# A minibinder against a Bacteroides DUF559 domain

The starting design was a 63-residue helical minibinder that rested its second and third helices against a DUF559 domain-containing protein from unclassified Bacteroides.

Target sequence: MNITEVNNNEYTHPAAERLWQMLKDRQVKDLFFFHHCRVGMYTLEFYCPAVYLAVELYNETDSSDIPDAEREEYLEDCYGIRIIRFGRQEVLDEPSHVQNEIVRQVEGRMFCEEEPKPHS

Starting design: SKEATKRRLFRLVGEIAAVLAQPGISPRARRRAVRMLAFALPDLSKVGVSQDRAQEIFVDSLQ

All structures and binding effects described here were computed, and none was measured in a laboratory.

On helix 2 of the binder, A38, F39, L41 and P42 covered a hydrophobic patch formed by target L31, F32, F34, P49 and A50. Binder R31 and R35 lay beside target Y52, and binder S45 hydrogen-bonded to target R26. From helix 3, Q51 and Q55 bonded to the target backbone, while A54 and F58 added nonpolar contacts.

## The patch around target F32 and F34

The first replacement, L41A, shortened a helix 2 leucine that lay against target F32 and F34. The variant was predicted to bind far more weakly than the starting design. It yielded no reliable pose, probably because a methyl group could not cover the rings as leucine had.

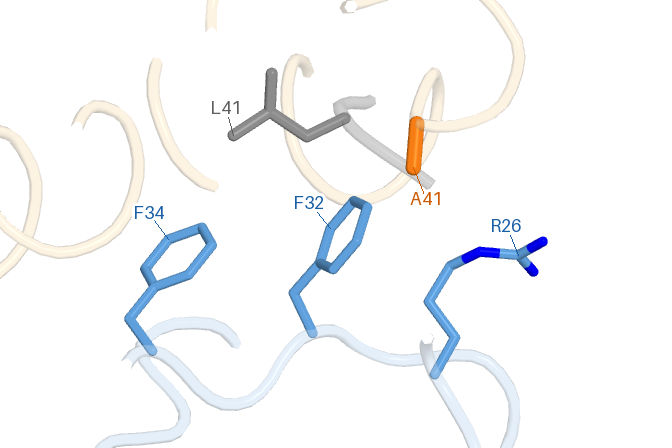
L41A laid onto the earlier pose near target R26, F32 and F34, with the old side chain gray, the new one orange and target residues blue. Each close-up shows one of several predicted models, with close polar atoms joined by dashes; only those that persist from model to model count as bonds in the text.

A54W enlarged a helix 3 alanine that touched target F32. The model indicated impaired binding. No dependable pose emerged, suggesting too little room for an indole, and the starting design was kept.

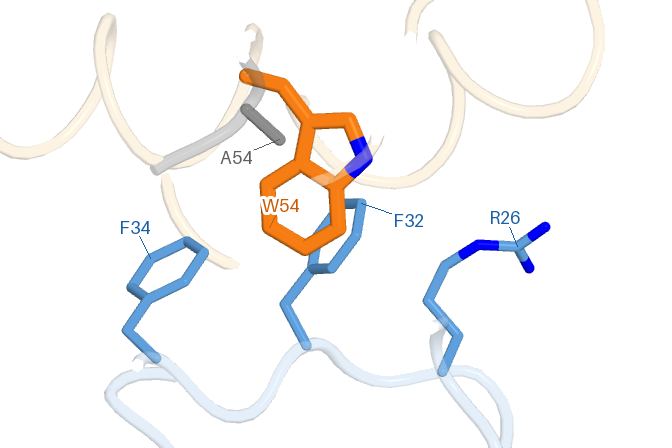
A54W laid onto the earlier pose near target R26, F32 and F34.

## The edge around target Y52

R35Y replaced a helix 2 arginine that bonded to the backbone of target A50 and leaned on Y52. Introducing it brought a decline in predicted binding. The variant could not be placed with confidence; tyrosine may have lacked arginine's flexible reach to that backbone.

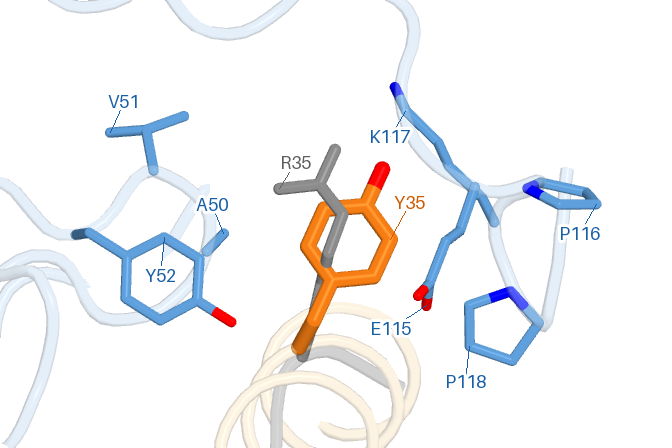
R35Y beside target A50, Y52 and neighbouring residues.

R31H altered a helix 2 arginine that shared a backbone hydrogen bond with target Y52 and sat near the like-charged target K117. Predicted affinity stayed about the same. Histidine kept the bond, formed another with Y52 and packed against it, but neither this nor removing the charge pairing brought a clear benefit. R31 was retained.

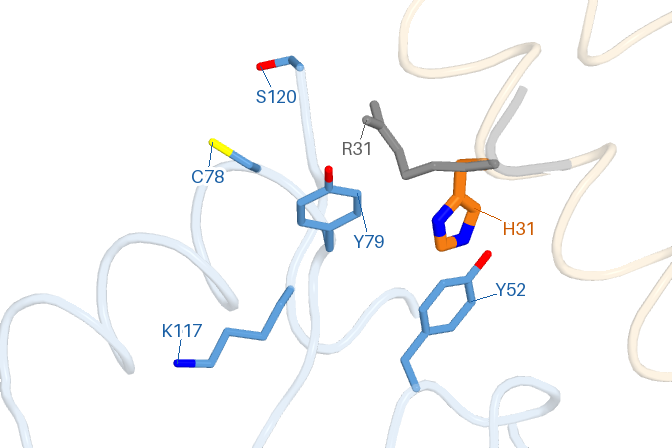
R31H among target Y52, C78, Y79, K117 and S120.

## The start of helix 2 and the target strands

R28H changed a helix 2 residue with no steady target contact, while Q55F, in the same variant, replaced a glutamine that touched target F34 and bonded to the H35 backbone. The pair left the design a weaker predicted binder, without a trustworthy pose. Phenylalanine could not supply a side-chain hydrogen bond, but neither replacement could be blamed separately.

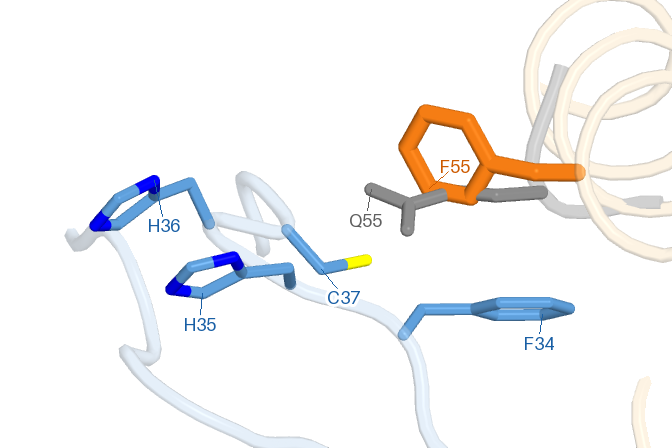
Q55F beside target F34, H35, H36 and C37.

P27N replaced a proline at the start of helix 2 that had no lasting contact with the target. Against the starting design, the variant was predicted to bind far more tightly. N27 hydrogen-bonded to the backbone of target D77 and touched C78, while binder R31 gained contact with target G80, and binder L62 with target V39. The amide, a donor that proline lacked, probably secured this end of the helix. This became the best design so far.

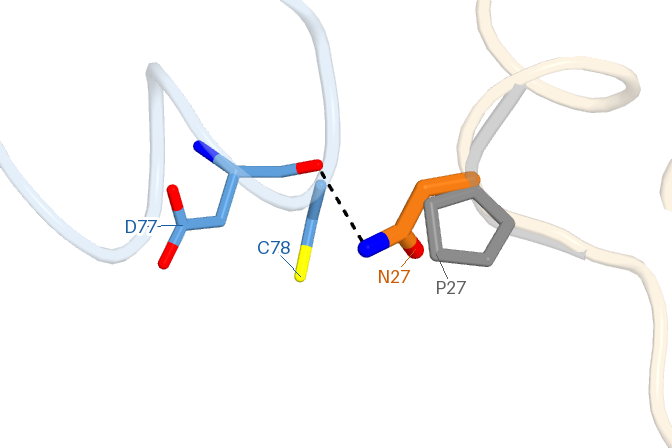
P27N near target D77 and C78, with the old binder laid onto the new pose.

F58Y added a hydroxyl to the helix 3 ring nestled among target F34, C37, Y47 and P49. The calculation pointed to severely impaired binding, and no credible pose was found. The largely nonpolar pocket may have accommodated the hydroxyl poorly, and F58 stayed.

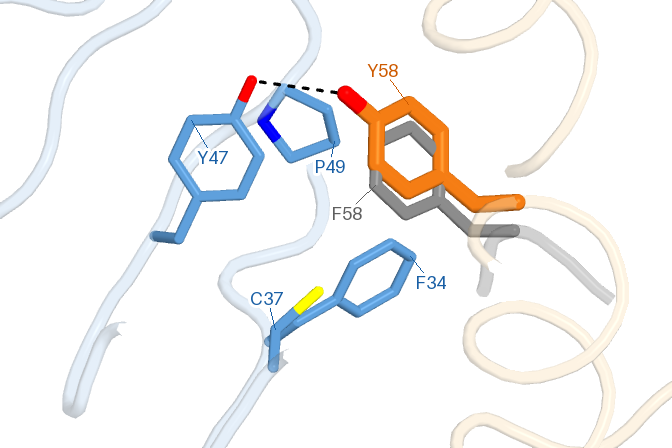
F58Y among target F34, C37, Y47 and P49.

## The loop from target R26 to F32

M36E and P42V were combined on helix 2, where M36 had no steady partner and P42 rested on target R26 and F32. Together they brought a large improvement in predicted binding. E36 also lacked a steady contact, whereas V42 packed against target L31 and F32. Binder S45 now lay against both target R26 and F32, and binder A54 reached target F34, which binder L41 no longer touched. Valine plausibly fitted the patch better and restored a helical backbone hydrogen bond, although its contribution was not isolated. Both replacements joined N27 in the best design so far.

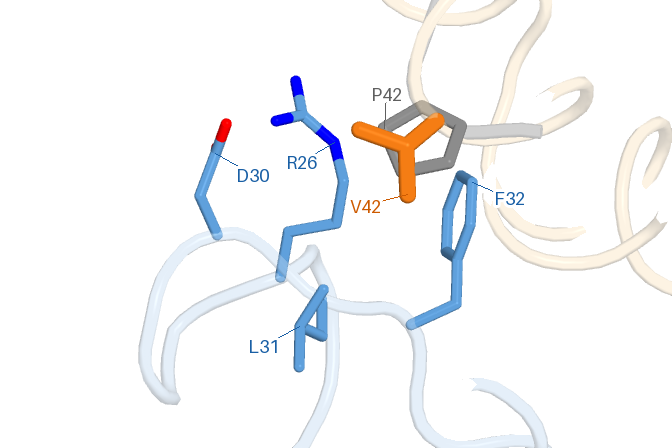
P42V beside target R26, D30, L31 and F32.

N27D and S45T altered two hydrogen-bonding residues of helix 2, the partners of the target D77 backbone and target R26, respectively. Predicted affinity fell sharply. D27 only grazed target D77 and C78, while T45 kept F32 but lost R26. Binder L41 and Q51 also shed contacts, despite gains at Q55 and L62. Aspartate, lacking an amide donor and carrying the same charge as D77, probably suited the site poorly, but threonine may have shared responsibility.

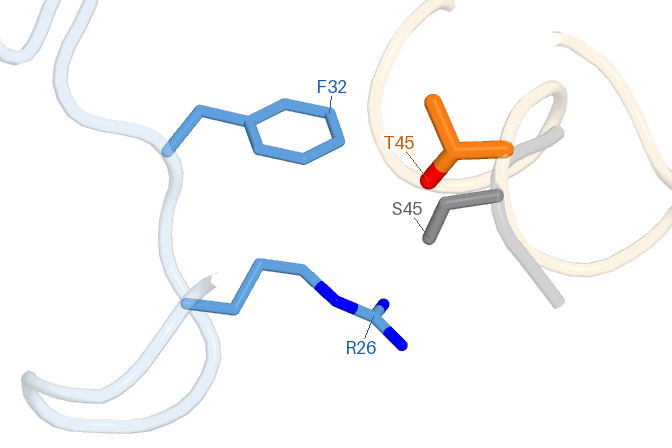
S45T beside target R26 and F32.

## The surface around target P49 and A50

R35M removed the arginine bonded to the target A50 backbone, and A54T enlarged the alanine touching target F32 and F34. The result was a far weaker predicted binder. M35 still lay on target Y52 without the hydrogen bond, and T54 kept only F32. Binder L41 lost target F32, and binder S45 no longer packed against target R26. The missing bond and crowding at position 54 were both plausible causes.

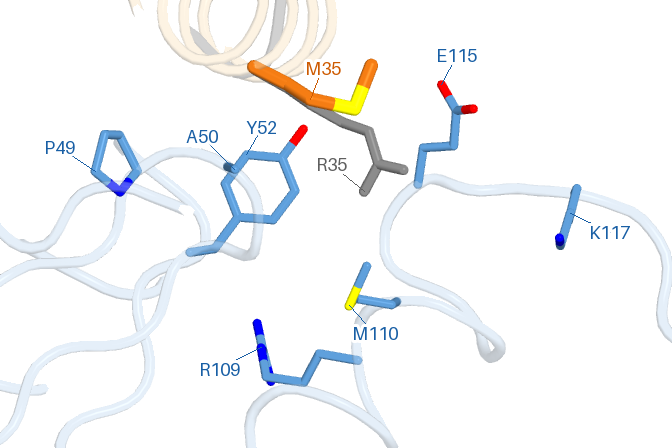
R35M near target P49, A50, Y52 and surrounding residues.

A54L and F58Y enlarged two helix 3 residues, one on target F32 and F34 and the other in the adjoining pocket. Compared with the best design so far, the variant was expected to bind much more weakly. Both kept their partners, and Y58 even hydrogen-bonded to target Y47. However, binder N27, R30 and R31 lost bonds involving target D77, C78 and Y52, despite new packing elsewhere. The extra bulk may have shifted the binder, though F58Y had already fared badly alone.

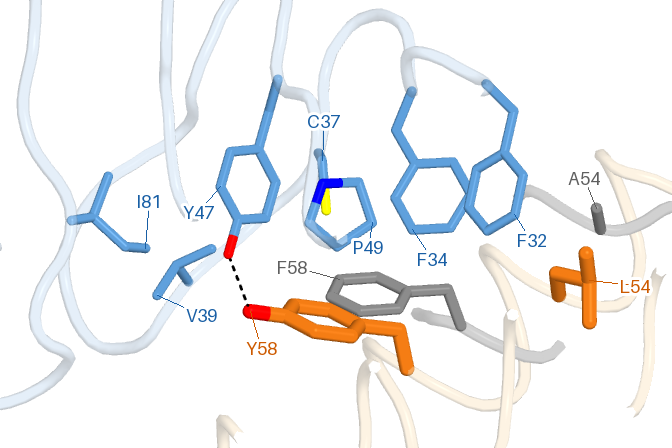
F58Y and A54L among target F32, F34, C37, V39, Y47, P49 and I81.

A38I enlarged the helix 2 alanine lying on target P49 and A50, while Q55E made the glutamine bonded to the target H35 backbone acidic. Modelling showed greatly impaired binding and gave no convincing pose. Isoleucine may have crowded a close contact, or glutamate may have missed the amide donor; the variant could not distinguish these explanations.

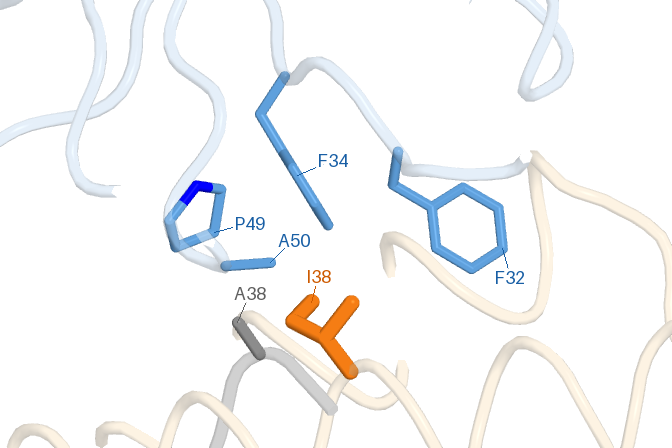
A38I beside target F32, F34, P49 and A50.

## The target strand from F34 to C37

Q55Y exchanged the same glutamine, with its contacts to target F34 and H35, for tyrosine. This produced no appreciable shift in predicted binding. Y55 lay against target F34 and C37 and bonded to the H36 backbone, while binder R35 gained packing on target A50. One backbone bond apparently substituted for another, and Q55 was retained.

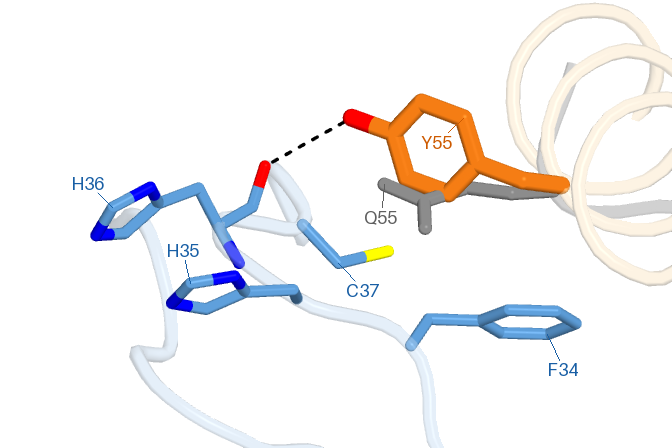
Q55Y beside target F34, H35, H36 and C37.

## The middle of helix 2 over target L31 and F32

F39P replaced the ring covering target L31 and A50, and L41W enlarged the leucine on target F32. Computed affinity dropped steeply. P39 had no steady contact, while W41 spread over target F32, F34, P49 and A50. Binder N27 lost its bond to target D77, and binder R31 left target Y52, although new contacts formed nearby. Proline may have distorted the helix, or tryptophan may have displaced it.

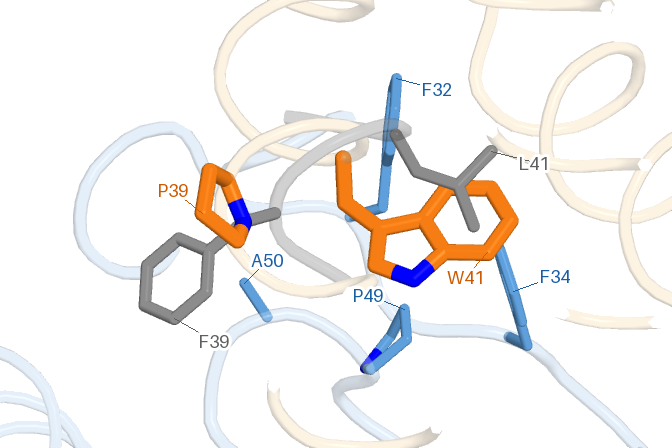
L41W and F39P near target F32, F34, P49 and A50, with the old binder laid onto the new pose.

F39L and V42I changed the residues covering target L31 and A50, and L31 and F32, respectively. They left the design an about equally good predicted binder. L39 only brushed A50, while I42 kept both of valine's partners. The ring at position 39 thus seemed dispensable, at least alongside isoleucine, but neither replacement was carried forward.

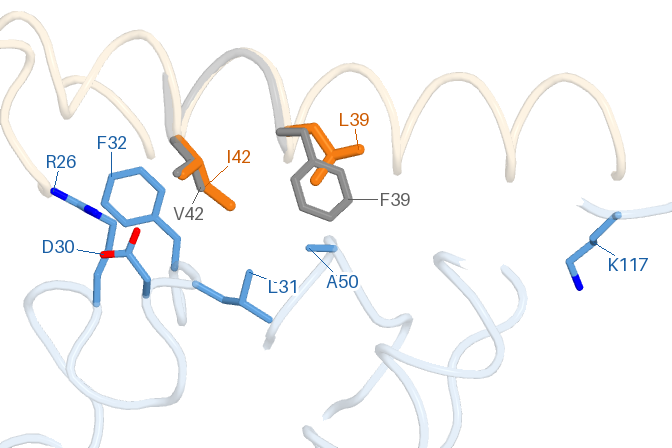
V42I and F39L near target R26, D30, L31, F32, A50 and K117.

F39M replaced that same ring, and A54N put an amide in place of the methyl touching target F32 and F34. Relative to the best design so far, the variant was predicted to bind more weakly. M39 kept only target L31 and N54 only F32, although binder R35 gained packing on target A50. Given the earlier tolerance at position 39, a polar group against the aromatic patch was the likelier cause, though it was not tested alone.

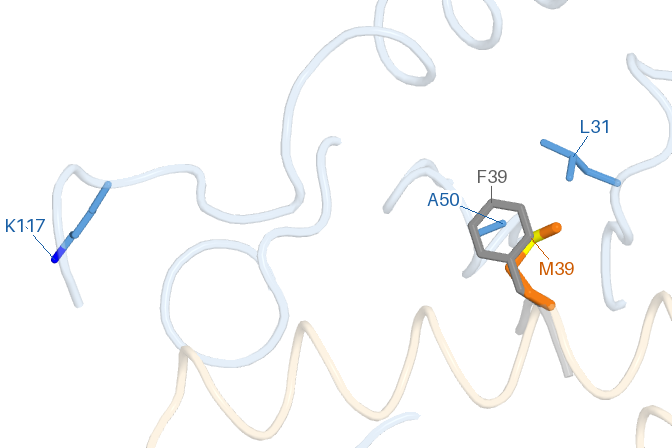
F39M beside target L31, A50 and K117.

## What the target favored

The best design overall carried P27N, M36E and P42V. It had a confidently modelled interface and was predicted to bind far more tightly than the starting design.

Final design: SKEATKRRLFRLVGEIAAVLAQPGISNRARRRAVRELAFALVDLSKVGVSQDRAQEIFVDSLQ

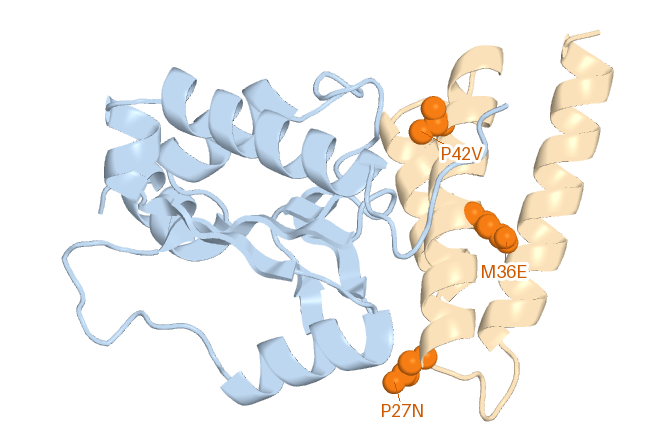
The final complex, with the target pale blue, the binder pale orange and side chains differing from the start as orange spheres.

The predictions favored a closely fitted hydrophobic centre over target L31, F32, F34, P49 and A50. On the binder, this meant leucine at 41, phenylalanine at 58, valine or isoleucine at 42, and alanine at 54 and probably 38. Position 39 appeared to accept phenylalanine or leucine.

Around that centre, they favored hydrogen bonds, mostly to the target backbone: binder N27 and R31 to D77, R30 to C78, R35 to A50, Q51 to D25 and F33, and Q55 to H35, with S45 engaging target R26. Histidine at 31 and tyrosine at 55 were tolerated without gain.

The predictions argued against alanine at 41, tyrosine at 35 or 58, and bulk at 54. Less certainly, because they arose only in pairs, they disfavored aspartate at 27, glutamate at 55 and proline at 39. Added contacts in the centre did not help when the hydrogen bonds at the start of helix 2 were lost.